# Tuning a helical minibinder against a META domain protein

The target is a bacterial META domain-containing protein, and the sequence used here may be just one domain of it.

Target sequence: MKALILNFFVALLSFGLNTCTKNPAAVADKVLVDTEWNLLSFEVIGVGESDRGSDGIFLFFKKDSTFKGRSSTNSYYGIYEAGRDDSLYIDIIASTKVGVPAGSRYGEYLQALRNSSAYEIEKKKLRIIYDDRTKALNFKAE

Starting binder: SEEESKQEEIEILRLAMEQIEKILAELYKEAKKLSDPKDIEEVVKKMAFYRKMYSQDAARIEELQQ

The site lies mainly on the target's strands, where aromatic and aliphatic side chains mix with polar ones. The 66-residue binder meets it with two helices. Binder E8 forms a salt bridge with target R70, while binder L13, A16, M53 and D57 gather around target Y77.

All structures and binding effects here are model predictions, and experiments might show otherwise. Each mutant carries replacements in the binder and is compared with the baseline, the best design so far.

## Q19I, E26D and D57L

Do these replacements compromise binding?

Result: Yes, predicted binding weakens. The binder adopts a different pose, losing position 19's contact with target I93 and position 57's with target Y77. Leucine cannot make aspartate's hydrogen bond to that tyrosine, which may contribute. Position 26 has no stable contact either way.

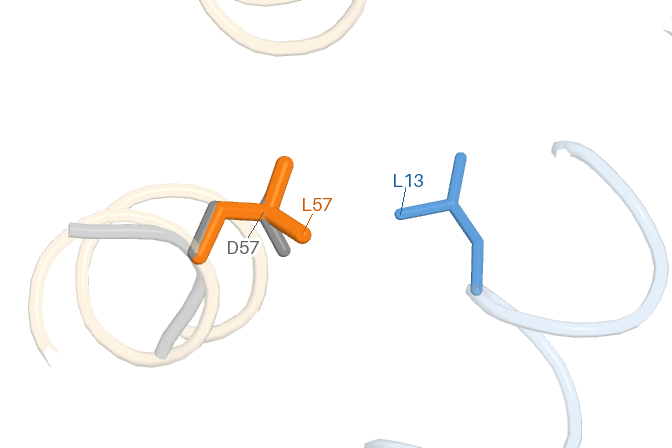
D57L near target L13, with the old binder overlaid on the new pose; close-ups show old side chains gray, new ones orange and target residues blue. Throughout, dashed lines are the polar contacts of just the one model drawn; a bond that most other predictions lack is treated as absent in the text.

## E8D, L13F and L15I

Which binds more strongly, this mutant or the baseline?

Result: The baseline, according to the prediction. In a different pose, all three helix 1 positions lose touch with the target. The shorter aspartate may not reach target R70, and phenylalanine may fit poorly against target Y77.

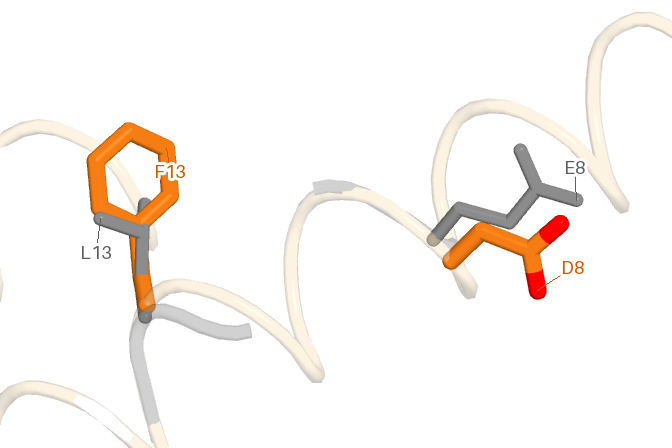
E8D and L13F, with the old binder overlaid on the new pose.

## Q56N

Should you expect Q56N to boost binding?

Result: Yes, a boost is predicted, and this mutant becomes the baseline. Both amides only graze target D64 from helix 2, so the contacts do not explain the gain.

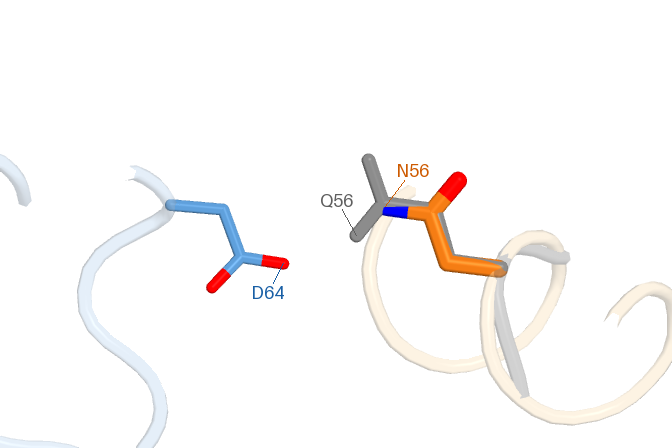
Q56N beside target D64, with the old binder overlaid on the new pose.

## E8Q, E11Q and N56I

Does this trio compromise binding?

Result: Yes, predicted binding falls sharply. The pose shifts, and Q8 keeps a hydrogen bond to target R70 but lacks the charge for a salt bridge. Positions 11 and 56 still just brush target T96 and D64, respectively. No single replacement can be blamed.

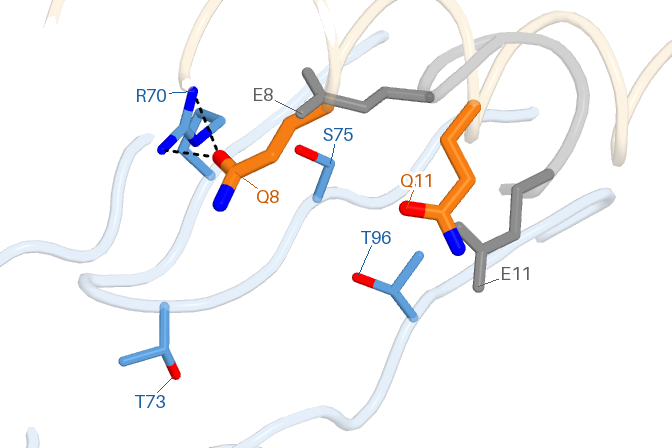
E8Q and E11Q with target R70, T73, S75 and T96.

## K32Q, K33D and A48G

How does this mutant rank against the baseline?

Result: The baseline is predicted to bind more strongly. The pose moves, although none of these positions steadily touches the target before or after. Glycine might loosen helix 2, or losing two positive charges might matter.

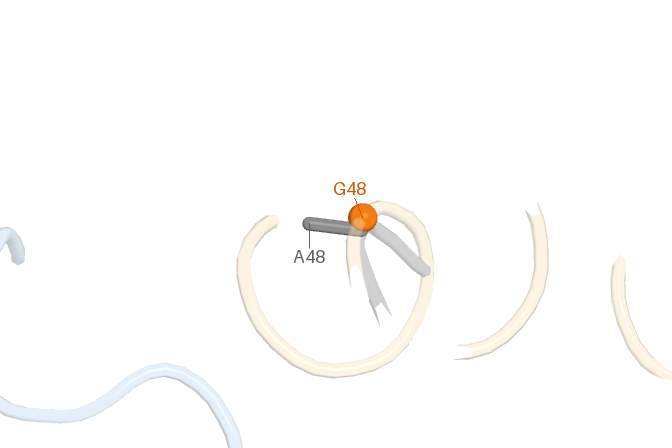
A48G, with the old binder overlaid on the new pose.

## E8M, I12V and A48L

Should you expect these three to boost binding?

Result: Yes, the prediction improves, and all three carry forward. M8 trades the salt bridge for packing against target R70, T73 and N74. The smaller V12 keeps target S75, Y76, A94 and S95 and adds Y77 and T96.

As the pose shifts, binder L48 and V44 reach target F9, a natural partner for nonpolar side chains, and binder S5 hydrogen-bonds to target R70. The credit belongs to the set.

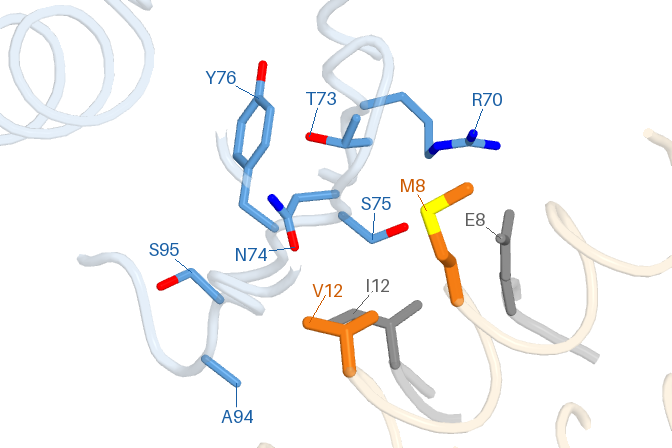
I12V and E8M with target R70, T73, N74, S75, Y76, A94 and S95.

## Q19E

Does Q19E compromise binding?

Result: No, it roughly matches the baseline in the prediction, and Q19 stays. Both side chains rest on target I93, suggesting that their shared shape matters more than charge.

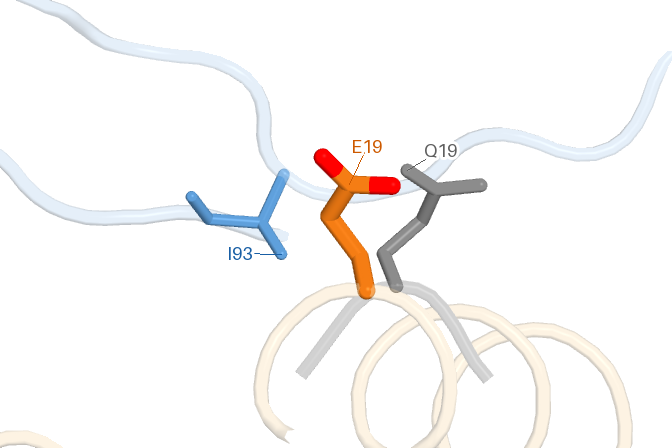
Q19E beside target I93.

## I40L

Which binds more strongly, I40L or the baseline?

Result: The baseline is predicted to be stronger. Neither isomer holds a target contact, but the pose shifts and binder V44 leaves target F9. The altered branching may reposition helix 2.

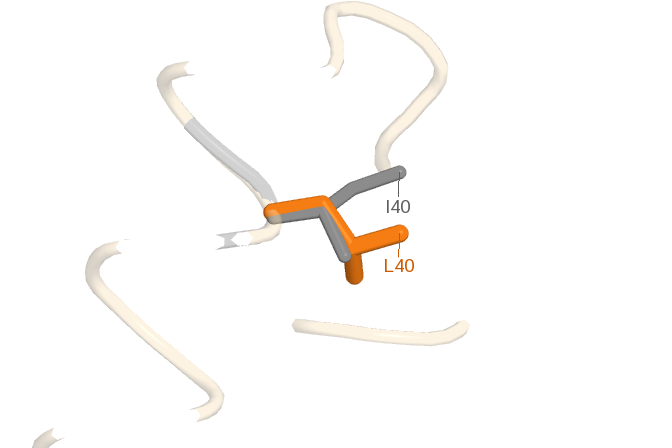
I40L, with the old binder overlaid on the new pose.

## M8S, Q19E and K46Q

Should you expect a boost from this combination?

Result: No, expect a steep decline. The model cannot place the binder with confidence, so there are no new contacts to read. Q19E was neutral alone, which casts suspicion on the other replacements or their combination.

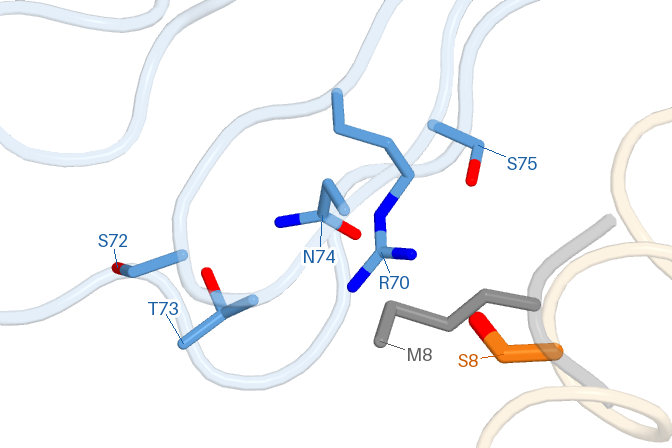
M8S near target R70, T73, N74 and S75, with the mutant overlaid on the earlier pose.

## E41P, V44F and M53E

Do these helix 2 replacements compromise binding?

Result: Yes, severely in the prediction, with no reliable pose. Proline can disrupt a helix, and phenylalanine may crowd target F9. Glutamate brings charge where methionine lay against target T66, Y77 and I79. Any of these could be responsible.

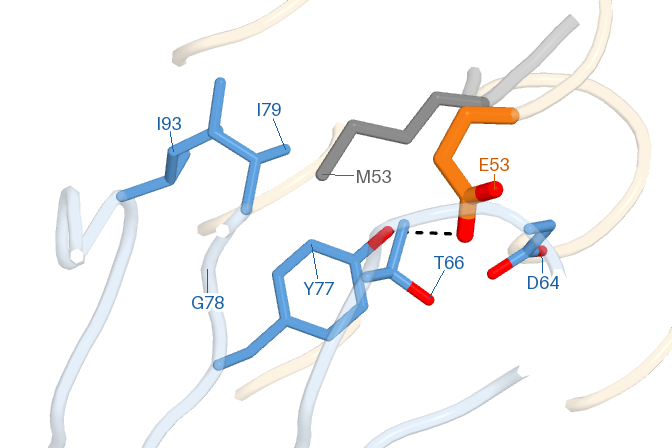
M53E with target T66, Y77, I79 and I93.

## M8F, L15T and K45I

Where does this mutant rank against the baseline?

Result: The baseline is predicted to be far stronger. F8 keeps target R70 and T73 and makes a backbone hydrogen bond with target S75. T15 settles on target A94, while position 45 remains out of contact. However, the pose shifts, and binder V44 and Y50 lose target F9 and I79, respectively. Gains on one helix may come at the other's expense.

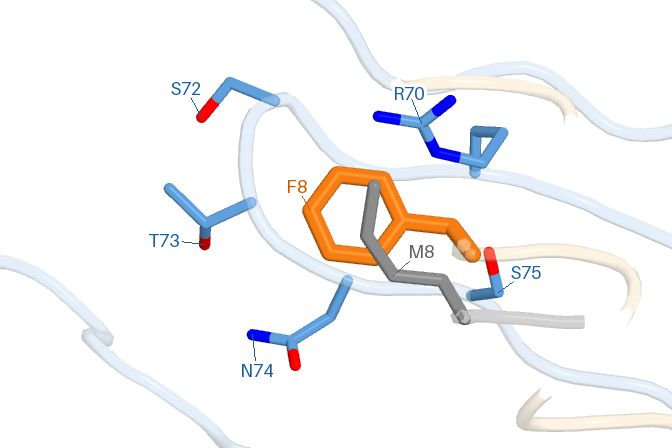
M8F with target R70, T73, N74 and S75.

## M8S

Should you expect M8S alone to boost binding?

Result: Yes, a boost is predicted, and S8 joins the baseline. Where methionine only packed, serine hydrogen-bonds to target R70 and S75, including the S75 backbone. A small hydroxyl group seems to suit this polar patch, even though the pose shifts and binder V44 leaves target F9.

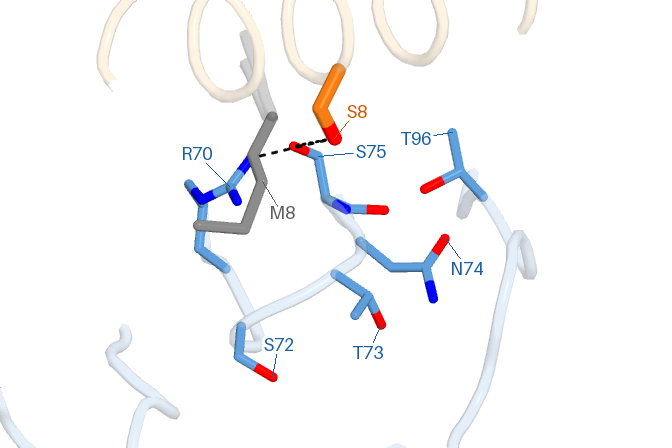
M8S with target R70, T73, N74, S75 and T96.

## S5E

Does S5E compromise binding?

Result: No, predicted binding is about the same, and S5 stays. In a shifted pose, packing against target R70 replaces the hydrogen bond to it. Opposite charges do not guarantee a salt bridge.

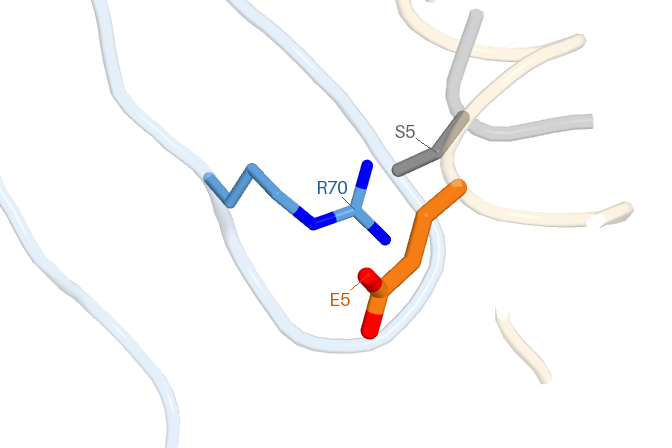
S5E beside target R70.

## K46Q

Which binds more strongly, K46Q or the baseline?

Result: The baseline, by a wide predicted margin. The pose shifts, but neither side chain steadily touches the target, so contacts offer no explanation. This replacement may also have hurt the earlier M8S, Q19E and K46Q mutant.

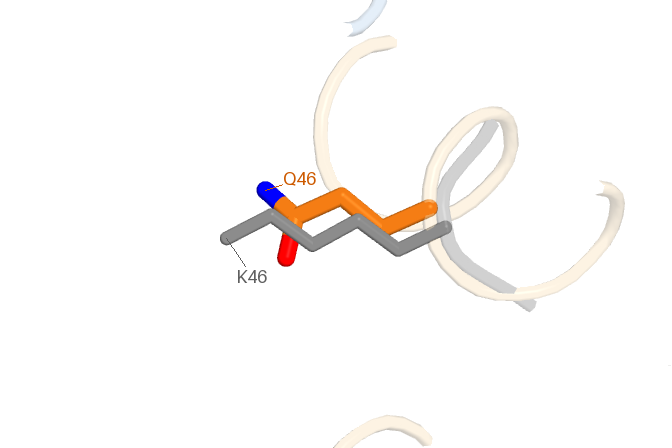
K46Q, with the old binder overlaid on the new pose.

## S5E, K46Q and M53V

Should you expect these together to boost binding?

Result: No, expect a decline. The pose shifts, E5 lies against target R70, and Q46 skims target L6 and V10. V53 keeps target T66 but loses Y77 and I79. The predicted loss is milder than with K46Q alone, so the effects do not simply add.

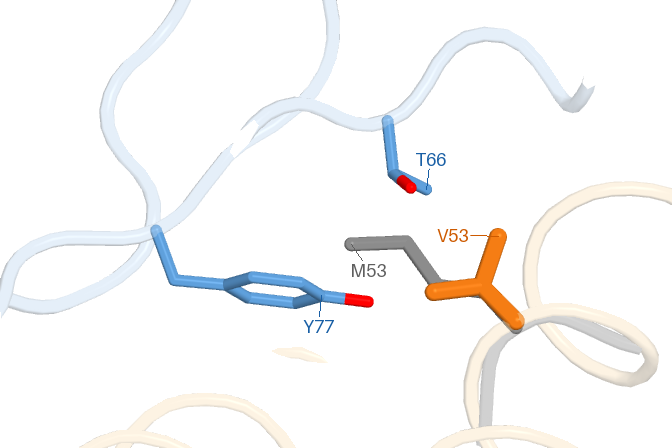
M53V with target T66 and Y77, with the old binder overlaid on the new pose.

## M53V

Does M53V alone compromise binding?

Result: Yes, the predicted loss is large. Valine retains target T66 and Y77 but misses I79, and the pose shifts. Methionine's long, flexible, nonpolar chain probably spans this patch in a way that short, branched valine cannot.

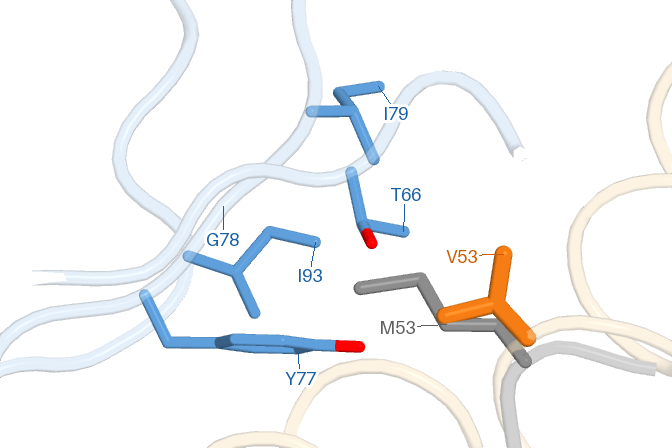
M53V with target T66, Y77, I79 and I93.

## Q19I, F49S and R51K

How does this mutant rank against the baseline?

Result: The baseline is predicted to be much stronger. As the pose shifts, I19 keeps target I93, and both it and binder L15 settle on target A94. But S49 loses the ring's packing on target S65 and I79, and K51 loses arginine's contact with target F9. The helix 2 losses plausibly outweigh the gains.

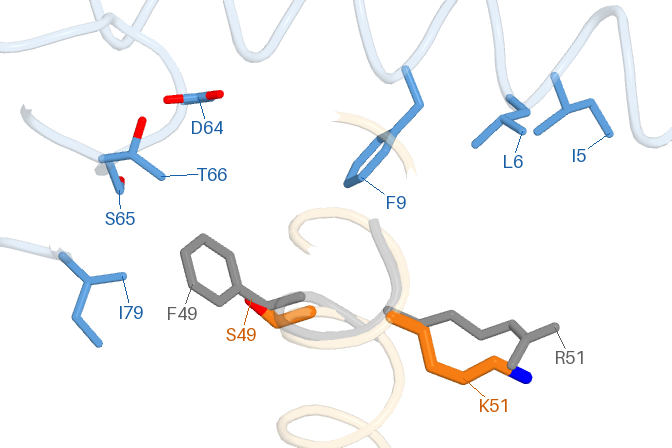
F49S and R51K with target F9, S65, T66 and I79.

## K45R, L48V and D57W

Should you expect this set to boost binding?

Result: No, expect a large decline. W57 covers target T66, Y77 and I93 but loses the hydrogen bond to Y77. In the shifted pose, binder E9 bonds to that tyrosine while binder A16 and M53 leave it, perhaps displaced by tryptophan's bulk. V48 loses a faint contact with target F9 and L13, and position 45 still has no steady partner.

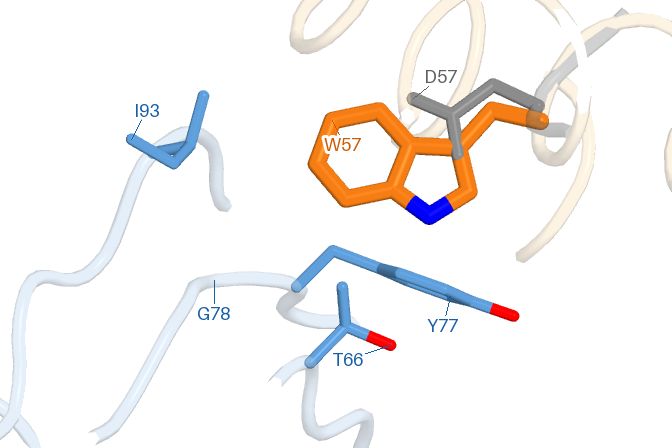
D57W with target T66, Y77 and I93, with the old binder overlaid on the new pose.

## What this target wants from a binder

The best design is the M8S mutant, which differs from the start by E8S, I12V, A48L and Q56N. It is predicted to bind far better, with a confidently modelled interface.

Final binder: SEEESKQSEIEVLRLAMEQIEKILAELYKEAKKLSDPKDIEEVVKKMLFYRKMYSNDAARIEELQQ

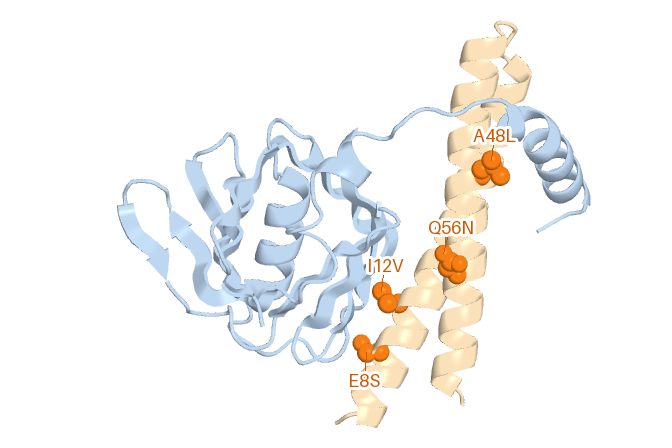
The final complex, with the target pale blue, the binder pale orange and side chains that differ from the start as orange spheres.

On helix 1, the predictions favor serine at position 8, hydrogen-bonded to target R70 and S75. They also favor compact, nonpolar V12 on the strand surface, though it was only tested alongside other replacements. Binder L13 and A16 flank target Y77, while positions 5 and 19 tolerate glutamate.

On helix 2, they favor long, nonpolar M53 across target T66, Y77 and I79, and the small amide N56. Less directly, they support aromatic F49 and Y50 against target I79, and D57 hydrogen-bonded to target Y77. Binder L24, Y28, M47 and R51 together cover target F8 and F9. Binder R60 sits near the like-charged target K68, a possible weakness left untested.

The predictions argue against shortening M53 to valine and, more tentatively, against giving up F49's ring or D57's hydrogen bond. They also disfavor K46Q and I40L, so even a residue without a steady target contact is not necessarily free to change.